# A nanobody on the helical face of MarA

The surface this nanobody covered on MarA, the multiple antibiotic resistance protein, was mostly helical. It ran from a largely hydrophobic patch near the N-terminus, past a short loop and along a central helix with polar and charged side chains, to a pair of tyrosines near the C-terminus. All structures and binding outcomes here are in silico predictions, not measurements.

Target sequence: MTRDERIVYELPMWIEENINSPLKIQEVALRAGYSKWHIQRMFARVMSITLAEYIRNRKLNLAAESLIYSSNSIIEISLDYGFTSQQAFTRAFVKYYQVPPAVYRRVNKRFNN

Starting nanobody: QVQLVESGGGLVQAGGSLRLSCTASGYPLIVLDMAWYRQAPGKERELVAAITSNGRTRYADSVKGRFTISRDNTKNTVSLQMDSLKPEDTAVYYCNADDVVLPASRGRNFWGQGTQVTVSS

Predicted complex (target, then binder):
């Protein structure tokens, strides 16, 4: 396994473990043993999106899960995933999922219990 | 590019067990929704089991209680444990992956080449 291949598998797992913490690209690069620019280049090549975009989209994926499988308020969920306000969260969510978070919850909630 | 490689198929007696594996390369498994499909001769391909990137599972009614899907993100591998096998489980089994972090307009879906499972009576 090449060094670049190792990063493709390890970095997303590390990001997942730290998704609820402030993540800085420089800290991620340091822990992986690479320069910030090297990480961003490799990541964009493999994933076809920027590292920042990946982190935001992954946070939105996890927030969407919370909307379906918890009764946490939308403001609580937005704060849990590091958005500065509910309004910022809602804009990003609508841009990605094409529906507001409240609608997403209502349509996709599978169980009342 | 994601490459999905299935293994673990073969011939087994009814009532026996097999464990299928699907290894992803070139892309992190942790952001893939994974599934196993199967296709028997003369039939359409059907969903057998699915596991989301967040670990939630779903099964076809015909395999519930007998098959178990699991993922190991550190090995970049998804597995299908198949117990209490029946002749009607005979099929080519395919691994399927769907990327969950790309915008919906850019969707990424990938298929493996398939592995044969044959259950004799």
């Amino acid at each position: 396994m090449t060094r670049d291949e190792r990063i493709v598998y390890e970095l997303p797992m590390w990001i997942e473990e730290n998704i609820n913490s402030p993540l800085k690209i420089q800290e991620v690069a340091l822990r992986a043993g690479y320069s910030k620019w090297h990480i961003q280049r490799m990541f964009a090549r493999v994933m076809s999106i920027t590292l920042a975009e990946y982190i935001r989209n992954r946070k939105l994926n996890l927030a969407a899960e919370s909307l379906i499988y918890s009764s946490n308020s939308i403001i609580e969920i937005s704060l849990d995933y590091g958005f500065t306000s509910q309004q910022a969260f809602t804009r990003a969510f609508v841009k990605y999922y094409q529906v507001p978070p409240a609608v997403y919850r209502r349509v996709n909630k599978r169980f009342n219990n | 590019q994601v490459q999905l490689v299935e293994s673990g198929g073969g011939l087994v007696q009814a009532g026996g067990s097999l464990r299928l594996s699907c290894t992803a390369s070139g892309y992190p498994l942790i952001v893939l929704d994974m599934a196993w499909y199967r296709q028997a001769p003369g039939k359409e391909r059907e969903l057998v089991a699915a596991i989301t990137s967040n670990g939630r599972t779903r099964y076809a009614d015909s395999v519930k209680g007998r098959f178990t899907i699991s993922r190991d993100n550190t090995k970049n591998t998804v597995s299908l444990q198949m117990d209490s096998l029946k002749p009607e489980d005979t099929a080519v089994y395919y691994c399927n992956a769907d990327d969950v972090v790309l915008p919906a307009s850019r969707g990424r879906n990938f298929w493996g080449q398939g592995t044969q499972v044959t259950v004799s009576s």

Numbering is sequential along each chain and follows no antibody scheme. At the start, the nanobody's CDR1 lay on the target's Y9, P12, M13, V46, M47 and Y54. CDR2 reached the target's R58, E65 and Y69, and CDR3 met its S48, I49, Y54, N57, N61 and Y96. Each mutant was built on the best design so far, the incumbent, and compared with it. All substitutions were in the nanobody.

## The middle of CDR3 and the CDR2 edge

The first mutant was L102F, in CDR3. The leucine rested on the target's I49, and its backbone hydrogen-bonded to the target's Y96. What L102F did, in the prediction, was reduce binding. The phenylalanine kept both contacts and added the target's S48, while the nanobody's P103 settled against the target's Y96. The added contacts did not explain the loss, and the starting design remained the incumbent.

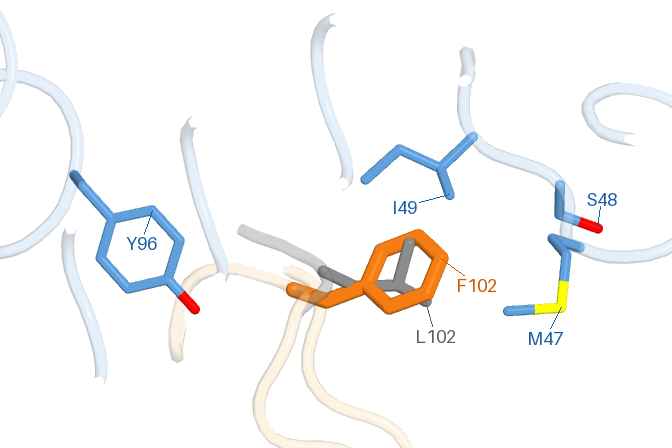
L102F near the target's M47, S48, I49 and Y96, with the old side chain in gray, the new one in orange and target residues in blue. Here and below, any dashes link polar atoms that lie close in one sampled model; the description keeps to bonds found in a majority of the models.

N54Q lengthened a CDR2 asparagine that hydrogen-bonded to the target's R58 and E65 and also lay against the glutamate. Against the target, this mutant was predicted to perform better than the incumbent. The glutamine gave up those hydrogen bonds and leaned on the target's L62 and E65. Its extra methylene may have covered the helix surface better, while exposed hydrogen bonds, which compete with water, may have been worth little. N54Q was carried forward.

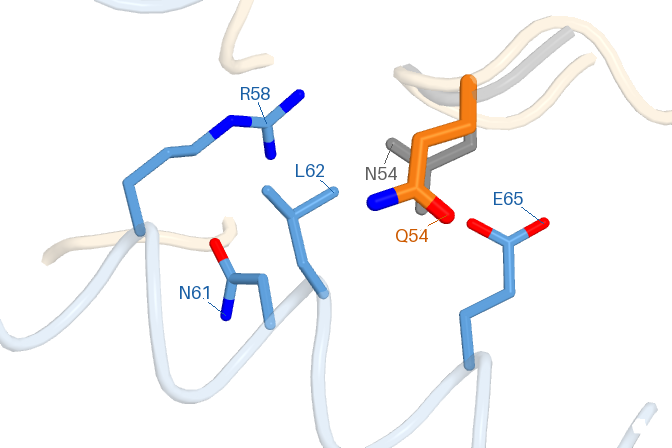
N54Q beside the target's R58, N61, L62 and E65.

Next door, S53V replaced a serine that hydrogen-bonded to the target's R58. Predicted affinity stayed about level with the incumbent's. The valine only grazed the target's R58, and the framework residue T74 lost its contact with the target's M13. The serine's hydrogen bond was apparently dispensable, but with no clear gain the incumbent stood.

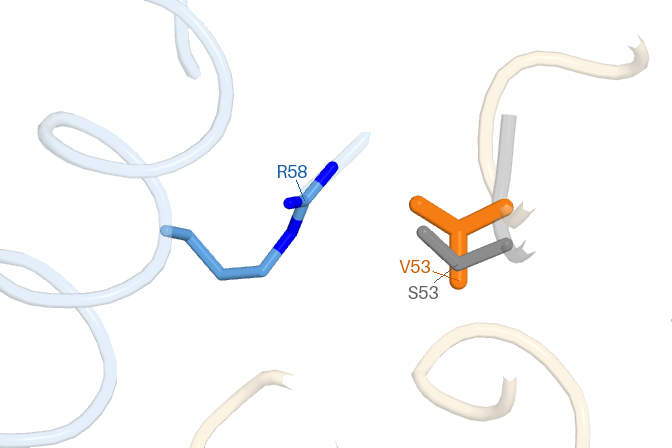
S53V and the target's R58.

## CDR3 from the central helix to the tyrosine pair

V101W put a large ring in place of a valine that sat among the target's I49, Y54 and R58, with a backbone hydrogen bond to the target's N57. The mutant showed far poorer predicted binding and was set aside. The model could not place it reliably on MarA. A site enclosing a valine probably had too little room for tryptophan.

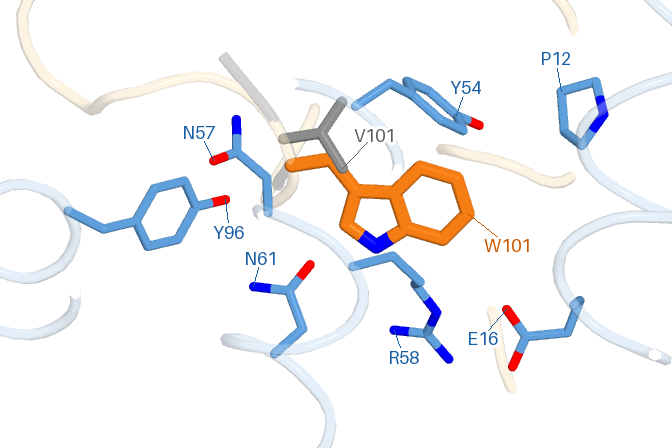
V101W among target residues including Y54, N57, R58 and N61.

R106L changed a CDR3 arginine that, in this incumbent, only brushed the target's S48. The substitution worsened modelled binding greatly, leaving no dependable complex, and was dropped. So light a contact could not account for the loss. One possibility was that a hydrophobic side chain at this peripheral position favored a different loop shape.

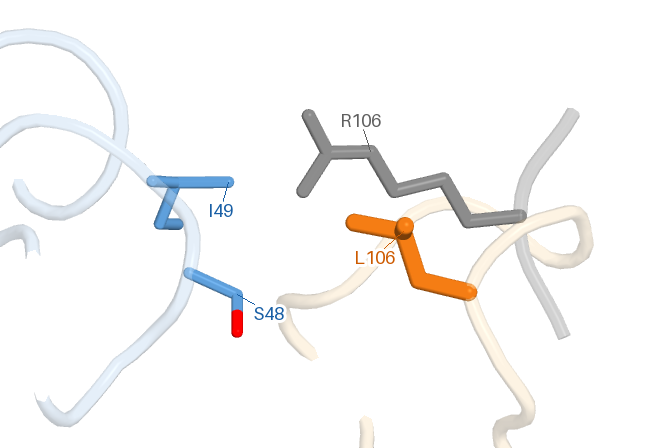
R106L near the target's S48 and I49.

S53V returned in the double mutant S53V/A104R. The serine hydrogen-bonded to the target's R58, and the CDR3 alanine lay just within reach of the target's Y96 and Q98. What the pair did was boost predicted binding. The valine again made only glancing contact with the target's R58, but the arginine lay against the target's Y96 and Y97. Since S53V alone had been neutral on the same incumbent, A104R was the likely source of the gain. Arginine suits aromatic surfaces, offering both a long aliphatic stem and a flat, charged tip. Both substitutions joined N54Q in the incumbent.

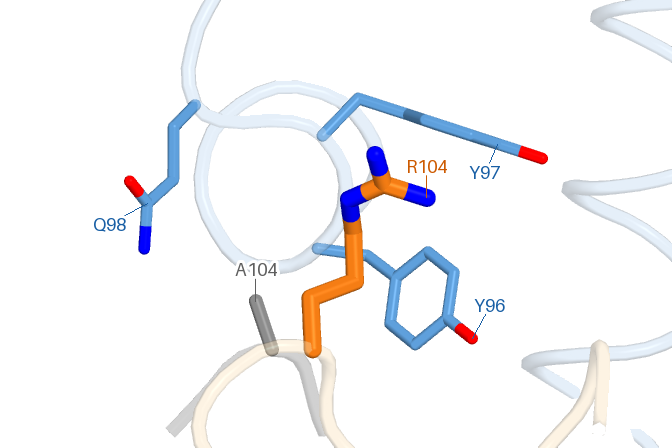
A104R beside the target's Y96, Y97 and Q98.

L102F was then tried on this new background, where the leucine's only steady contact was its backbone hydrogen bond to the target's Y96. The mutant was predicted to perform worse than the incumbent and was not kept. As before, the ring reached the target's S48 and I49, and the nanobody's P103 met the target's Y96. The nanobody's R106 also gained a salt bridge to the target's E53, but R104 came away from the target's Y97. That departure may have contributed, though it could not explain the earlier loss. In both backgrounds the ring seemed to shift the loop unfavorably.

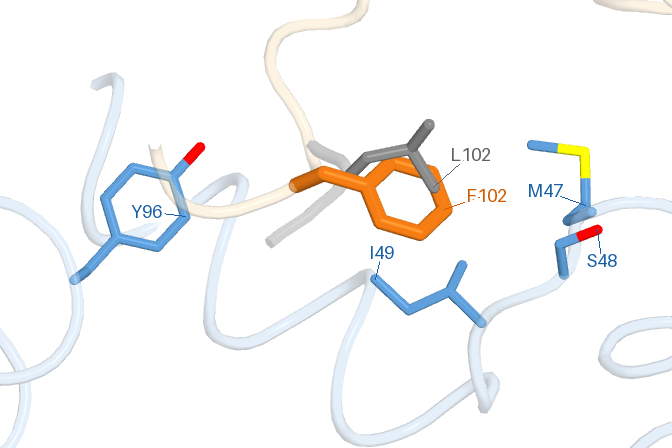
L102F with the target's M47, S48, I49 and Y96.

## CDR1 and the flanks of CDR3

Y27M exchanged a CDR1 tyrosine, which lay on the target's M47, for a flexible thioether side chain. Predicted affinity fell far below the incumbent's, and the mutant was discarded. The methionine only skimmed the target's Y9 and M47, and over in CDR3 the backbone of V100 lost its hydrogen bond to the target's N61. The broad, rigid ring may have helped seat the whole nanobody.

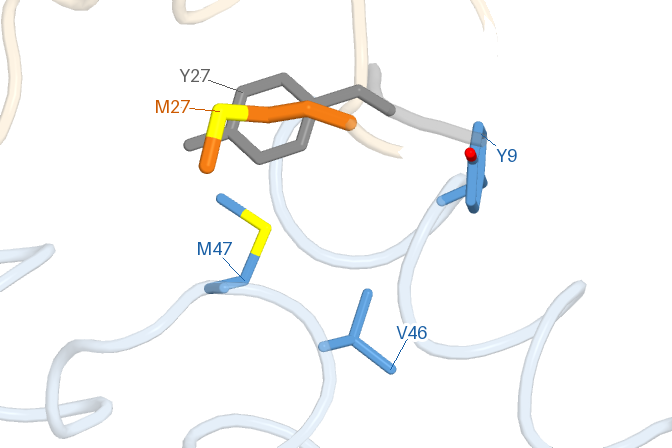
Y27M near the target's Y9, V46 and M47.

Y27F/V101T removed the hydroxyl from that tyrosine, still on the target's M47, and introduced one at the valine nestled among the target's I49, Y54, N57 and R58. This mutant showed poorer predicted binding and was not adopted. The phenylalanine stayed on the target's M47, while the threonine kept only the packing on the target's Y54 and the backbone bond to N57. Elsewhere, the nanobody's P103 met the target's Y96, and R108 hydrogen-bonded to the backbone of the target's M47. A polar group in the valine's site was a plausible cause, but neither substitution was tested alone.

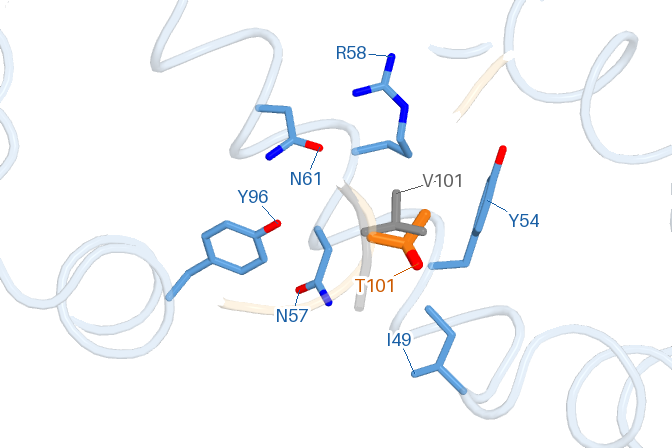
V101T among target residues including I49, Y54, N57 and R58.

R106S shortened the arginine that now hydrogen-bonded to the backbone of the target's S48. The substitution left modelled binding about as it was, so the incumbent stayed. The serine made no lasting contact with MarA, which suggested that the arginine's bond was expendable. The earlier loss with leucine therefore probably had more to do with the side chain introduced than with the one removed.

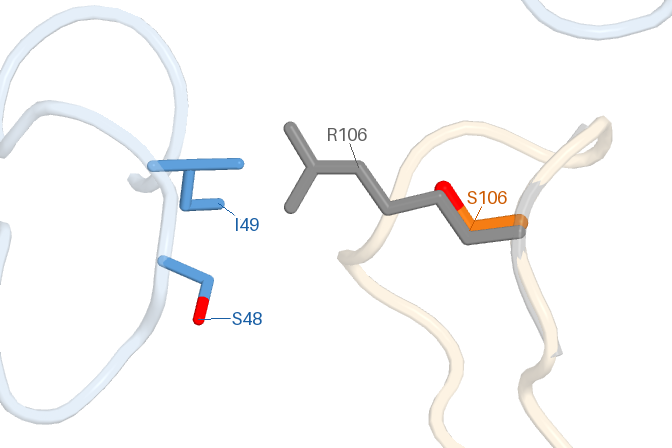
R106S near the target's S48 and I49.

R108A trimmed another CDR3 arginine, one with only a faint contact to the target's Y96. What R108A did was reduce predicted binding sharply, and it was dropped. The alanine had no stable contact with the target, and in CDR1 the backbone hydrogen bond from G26 to the target's Y9 disappeared. The arginine's own contact did not explain so large an effect. It may have supported the shape of the loops.

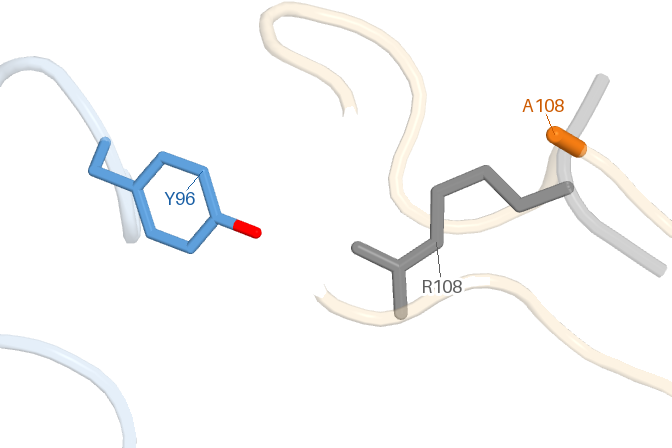
R108A and the target's Y96.

V31P placed a proline in CDR1 where a valine rested on the target's Y54. Against the target, this mutant was predicted to outperform the incumbent. The proline lay on the same tyrosine, and the nanobody's P28 lost its contact with the target's V8, so the contacts offered no obvious reason for the gain. Proline restricts the backbone and sits well on aromatic rings, and it may have held CDR1 in a shape suited to binding. V31P was carried forward alongside S53V/N54Q/A104R.

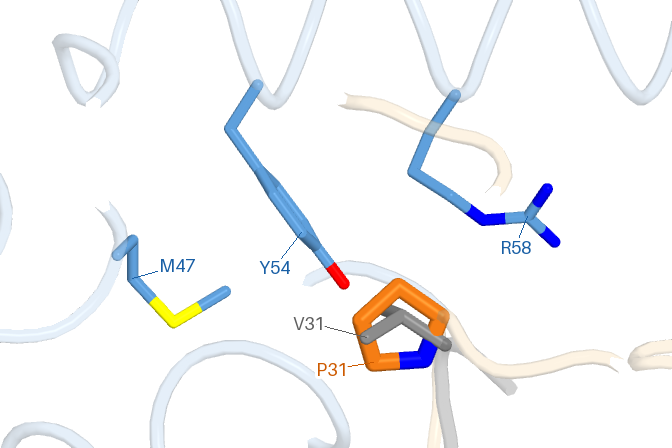
V31P beside the target's M47, Y54 and R58.

R104S revisited the introduced arginine, which now hydrogen-bonded to the backbone of the target's Y96 and lay against its Y97. Predicted affinity was greatly diminished, and the arginine was retained. No reliable binding arrangement emerged for the mutant. Serine was presumably too short to span the tyrosine pair, although earlier designs had held their place with alanine here, so lost reach may not have been the whole reason.

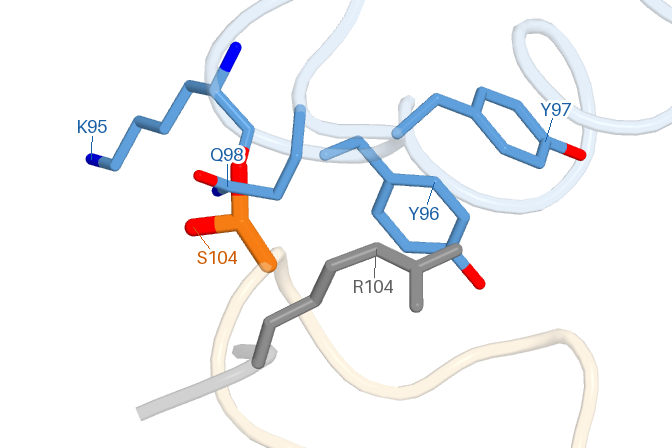
R104S near the target's K95, Y96, Y97 and Q98.

Y27F/R108K combined two conservative substitutions. The tyrosine lay on the target's V46 and M47 and made a backbone hydrogen bond to its Y9, while the arginine was at the fringe of the target's Y96. The mutant showed much poorer predicted binding and was set aside. Its position on MarA was too uncertain to yield contacts. Both positions had been sensitive to single substitutions, so either change, or both, could have been responsible.

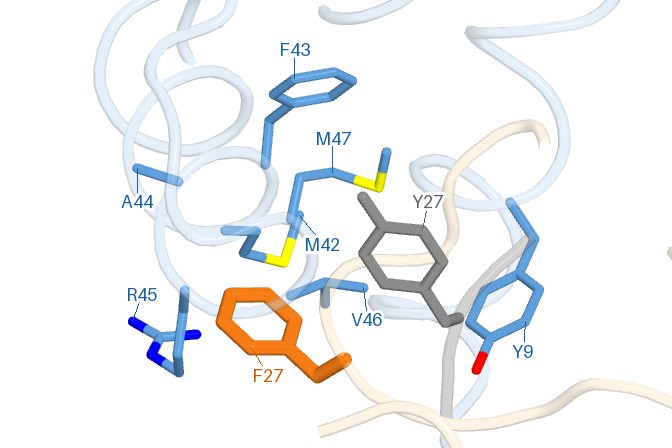
Y27F, with the mutant laid onto the earlier design's pose, near target residues including Y9, V46 and M47.

## Along the central helix and the short loop

R56I replaced the CDR2 arginine that formed a salt bridge with the target's E65 and lay against its Y69. The substitution worsened modelled binding severely and was not kept. The model found no convincing placement for this mutant. Isoleucine cannot pair with a carboxylate and has less reach, so it probably gave up both interactions.

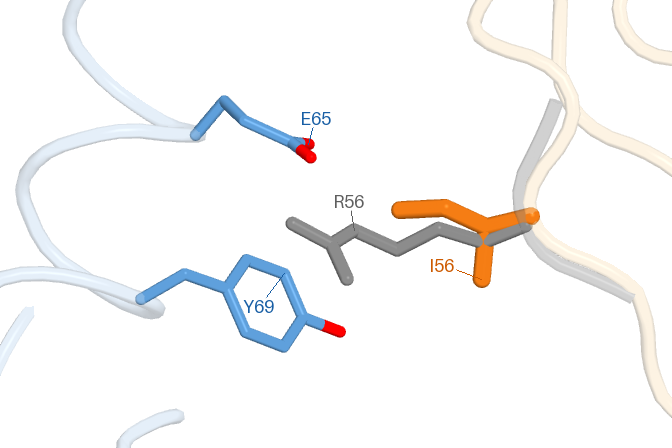
R56I, with the mutant laid onto the earlier design's pose, beside the target's E65 and Y69.

V100S made a CDR3 valine smaller and polar. The valine pressed against the target's N61, and its backbone hydrogen-bonded to the target's N61 and Y96. What V100S did was cut predicted binding steeply, leaving no trustworthy complex, and it was discarded. Serine has the same backbone groups, but the valine's particular shape may have been needed to hold them in position.

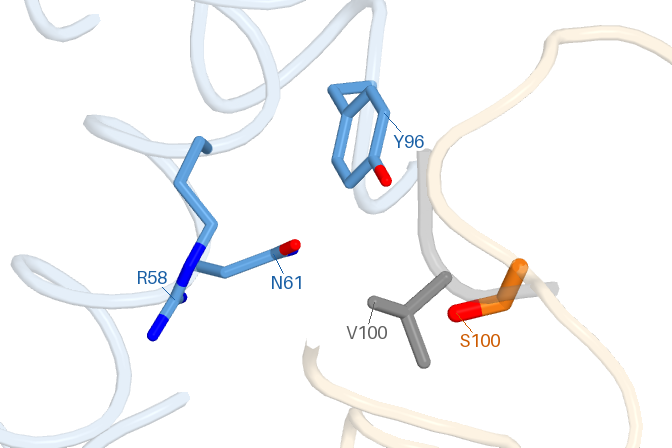
V100S with the target's R58, N61 and Y96.

V101I/R106Q enlarged the valine set among the target's I49, Y54, N57 and R58, and neutralized the arginine that touched and hydrogen-bonded to the target's S48. The mutant was predicted to perform far worse than the incumbent and was dropped. It could not be placed with confidence. The earlier tolerance of serine at 106 cast suspicion on crowding at 101, but leucine at 106 had also been costly, and the two effects were not separated.

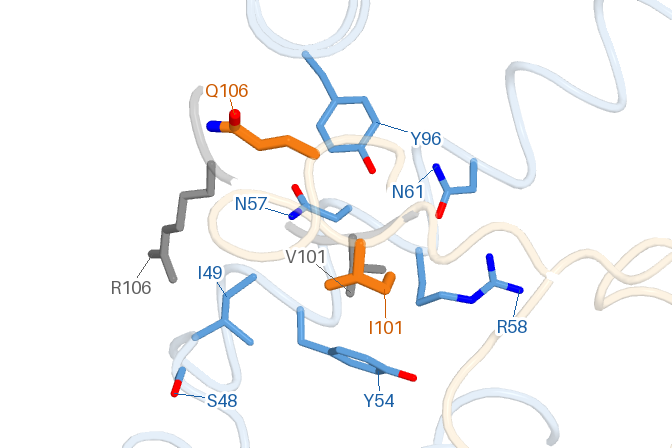
V101I/R106Q with target residues including S48, I49, Y54, N57 and R58.

P103T replaced the CDR3 proline that rested on the target's I49. Predicted affinity dropped far below the incumbent's, with no well-defined complex, and the proline stayed. Threonine probably loosened the backbone between L102 and R104, both of which hydrogen-bonded to the target's Y96, and it also brought a hydroxyl to a hydrophobic contact.

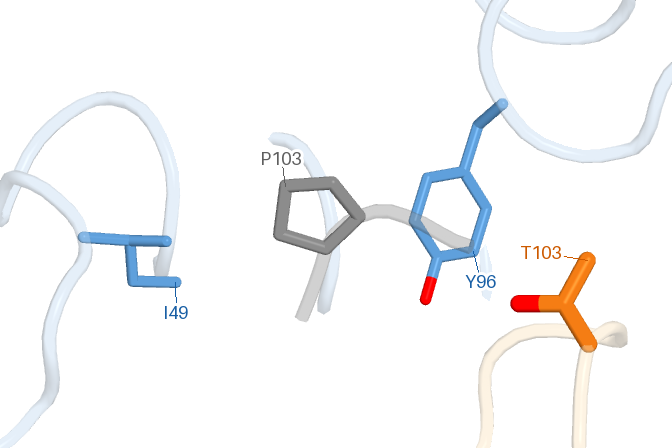
P103T, with the mutant laid onto the earlier design's pose, near the target's I49 and Y96.

V100I added a single methylene to the valine that lay on the target's N61 and made backbone hydrogen bonds to its N61 and Y96. The mutant showed far poorer predicted binding and was not adopted. It too lacked a reliable placement. Isoleucine is hydrophobic and beta-branched like valine, so together with the serine result this suggested a close limit on size and shape.

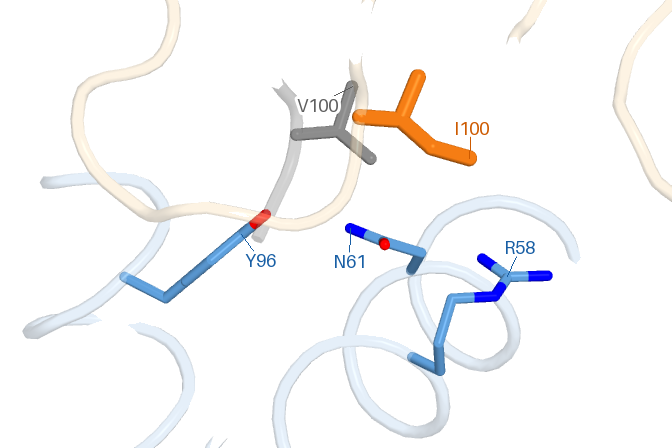
V100I with the target's R58, N61 and Y96.

## The whole interface

The best design was V31P/S53V/N54Q/A104R. It was predicted to bind far better than the starting nanobody, and its interface was modelled with confidence.

Final nanobody: QVQLVESGGGLVQAGGSLRLSCTASGYPLIPLDMAWYRQAPGKERELVAAITVQGRTRYADSVKGRFTISRDNTKNTVSLQMDSLKPEDTAVYYCNADDVVLPRSRGRNFWGQGTQVTVSS

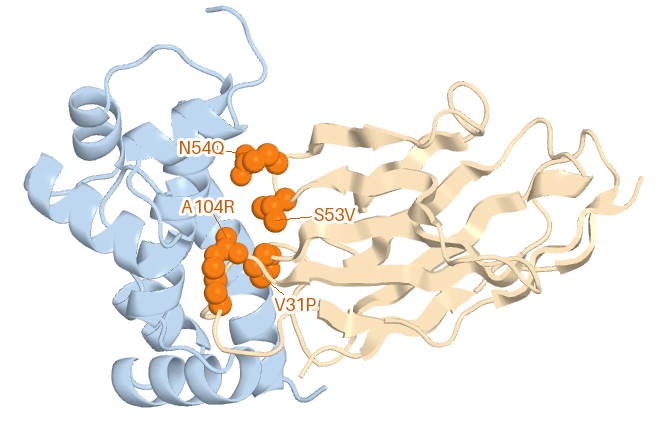
The final complex, with the target in pale blue, the nanobody in pale orange and side chains that differ from the start as orange spheres.

The predictions favored a compact, closely fitted CDR3 at the center. That meant valine at 100 against the target's N61, valine at 101 among its I49, Y54, N57 and R58, leucine over phenylalanine at 102, and proline at 103 on the target's I49. Backbone hydrogen bonds to the target's N57, N61 and Y96 tied this stretch down.

At the edges, the predictions favored long side chains: arginine at 104 on the target's Y96 and Y97, arginine at 56 on its E65 and Y69, and glutamine at 54 against its E65. In CDR1 they favored tyrosine at 27 on the target's V46 and M47, and proline at 31 on its Y54. The nanobody's P28 and I30 covered the patch around the target's P12 but were never varied. Position 53 accepted serine or valine, and position 106 arginine or serine.

The changes to avoid, by these predictions, were a smaller or larger side chain at 100, extra bulk at 101 or 102, and leucine at 106. The same went for losing the ring at 27, the proline at 103, or the arginine at 56, 104 or 108, even though the last hardly touched MarA.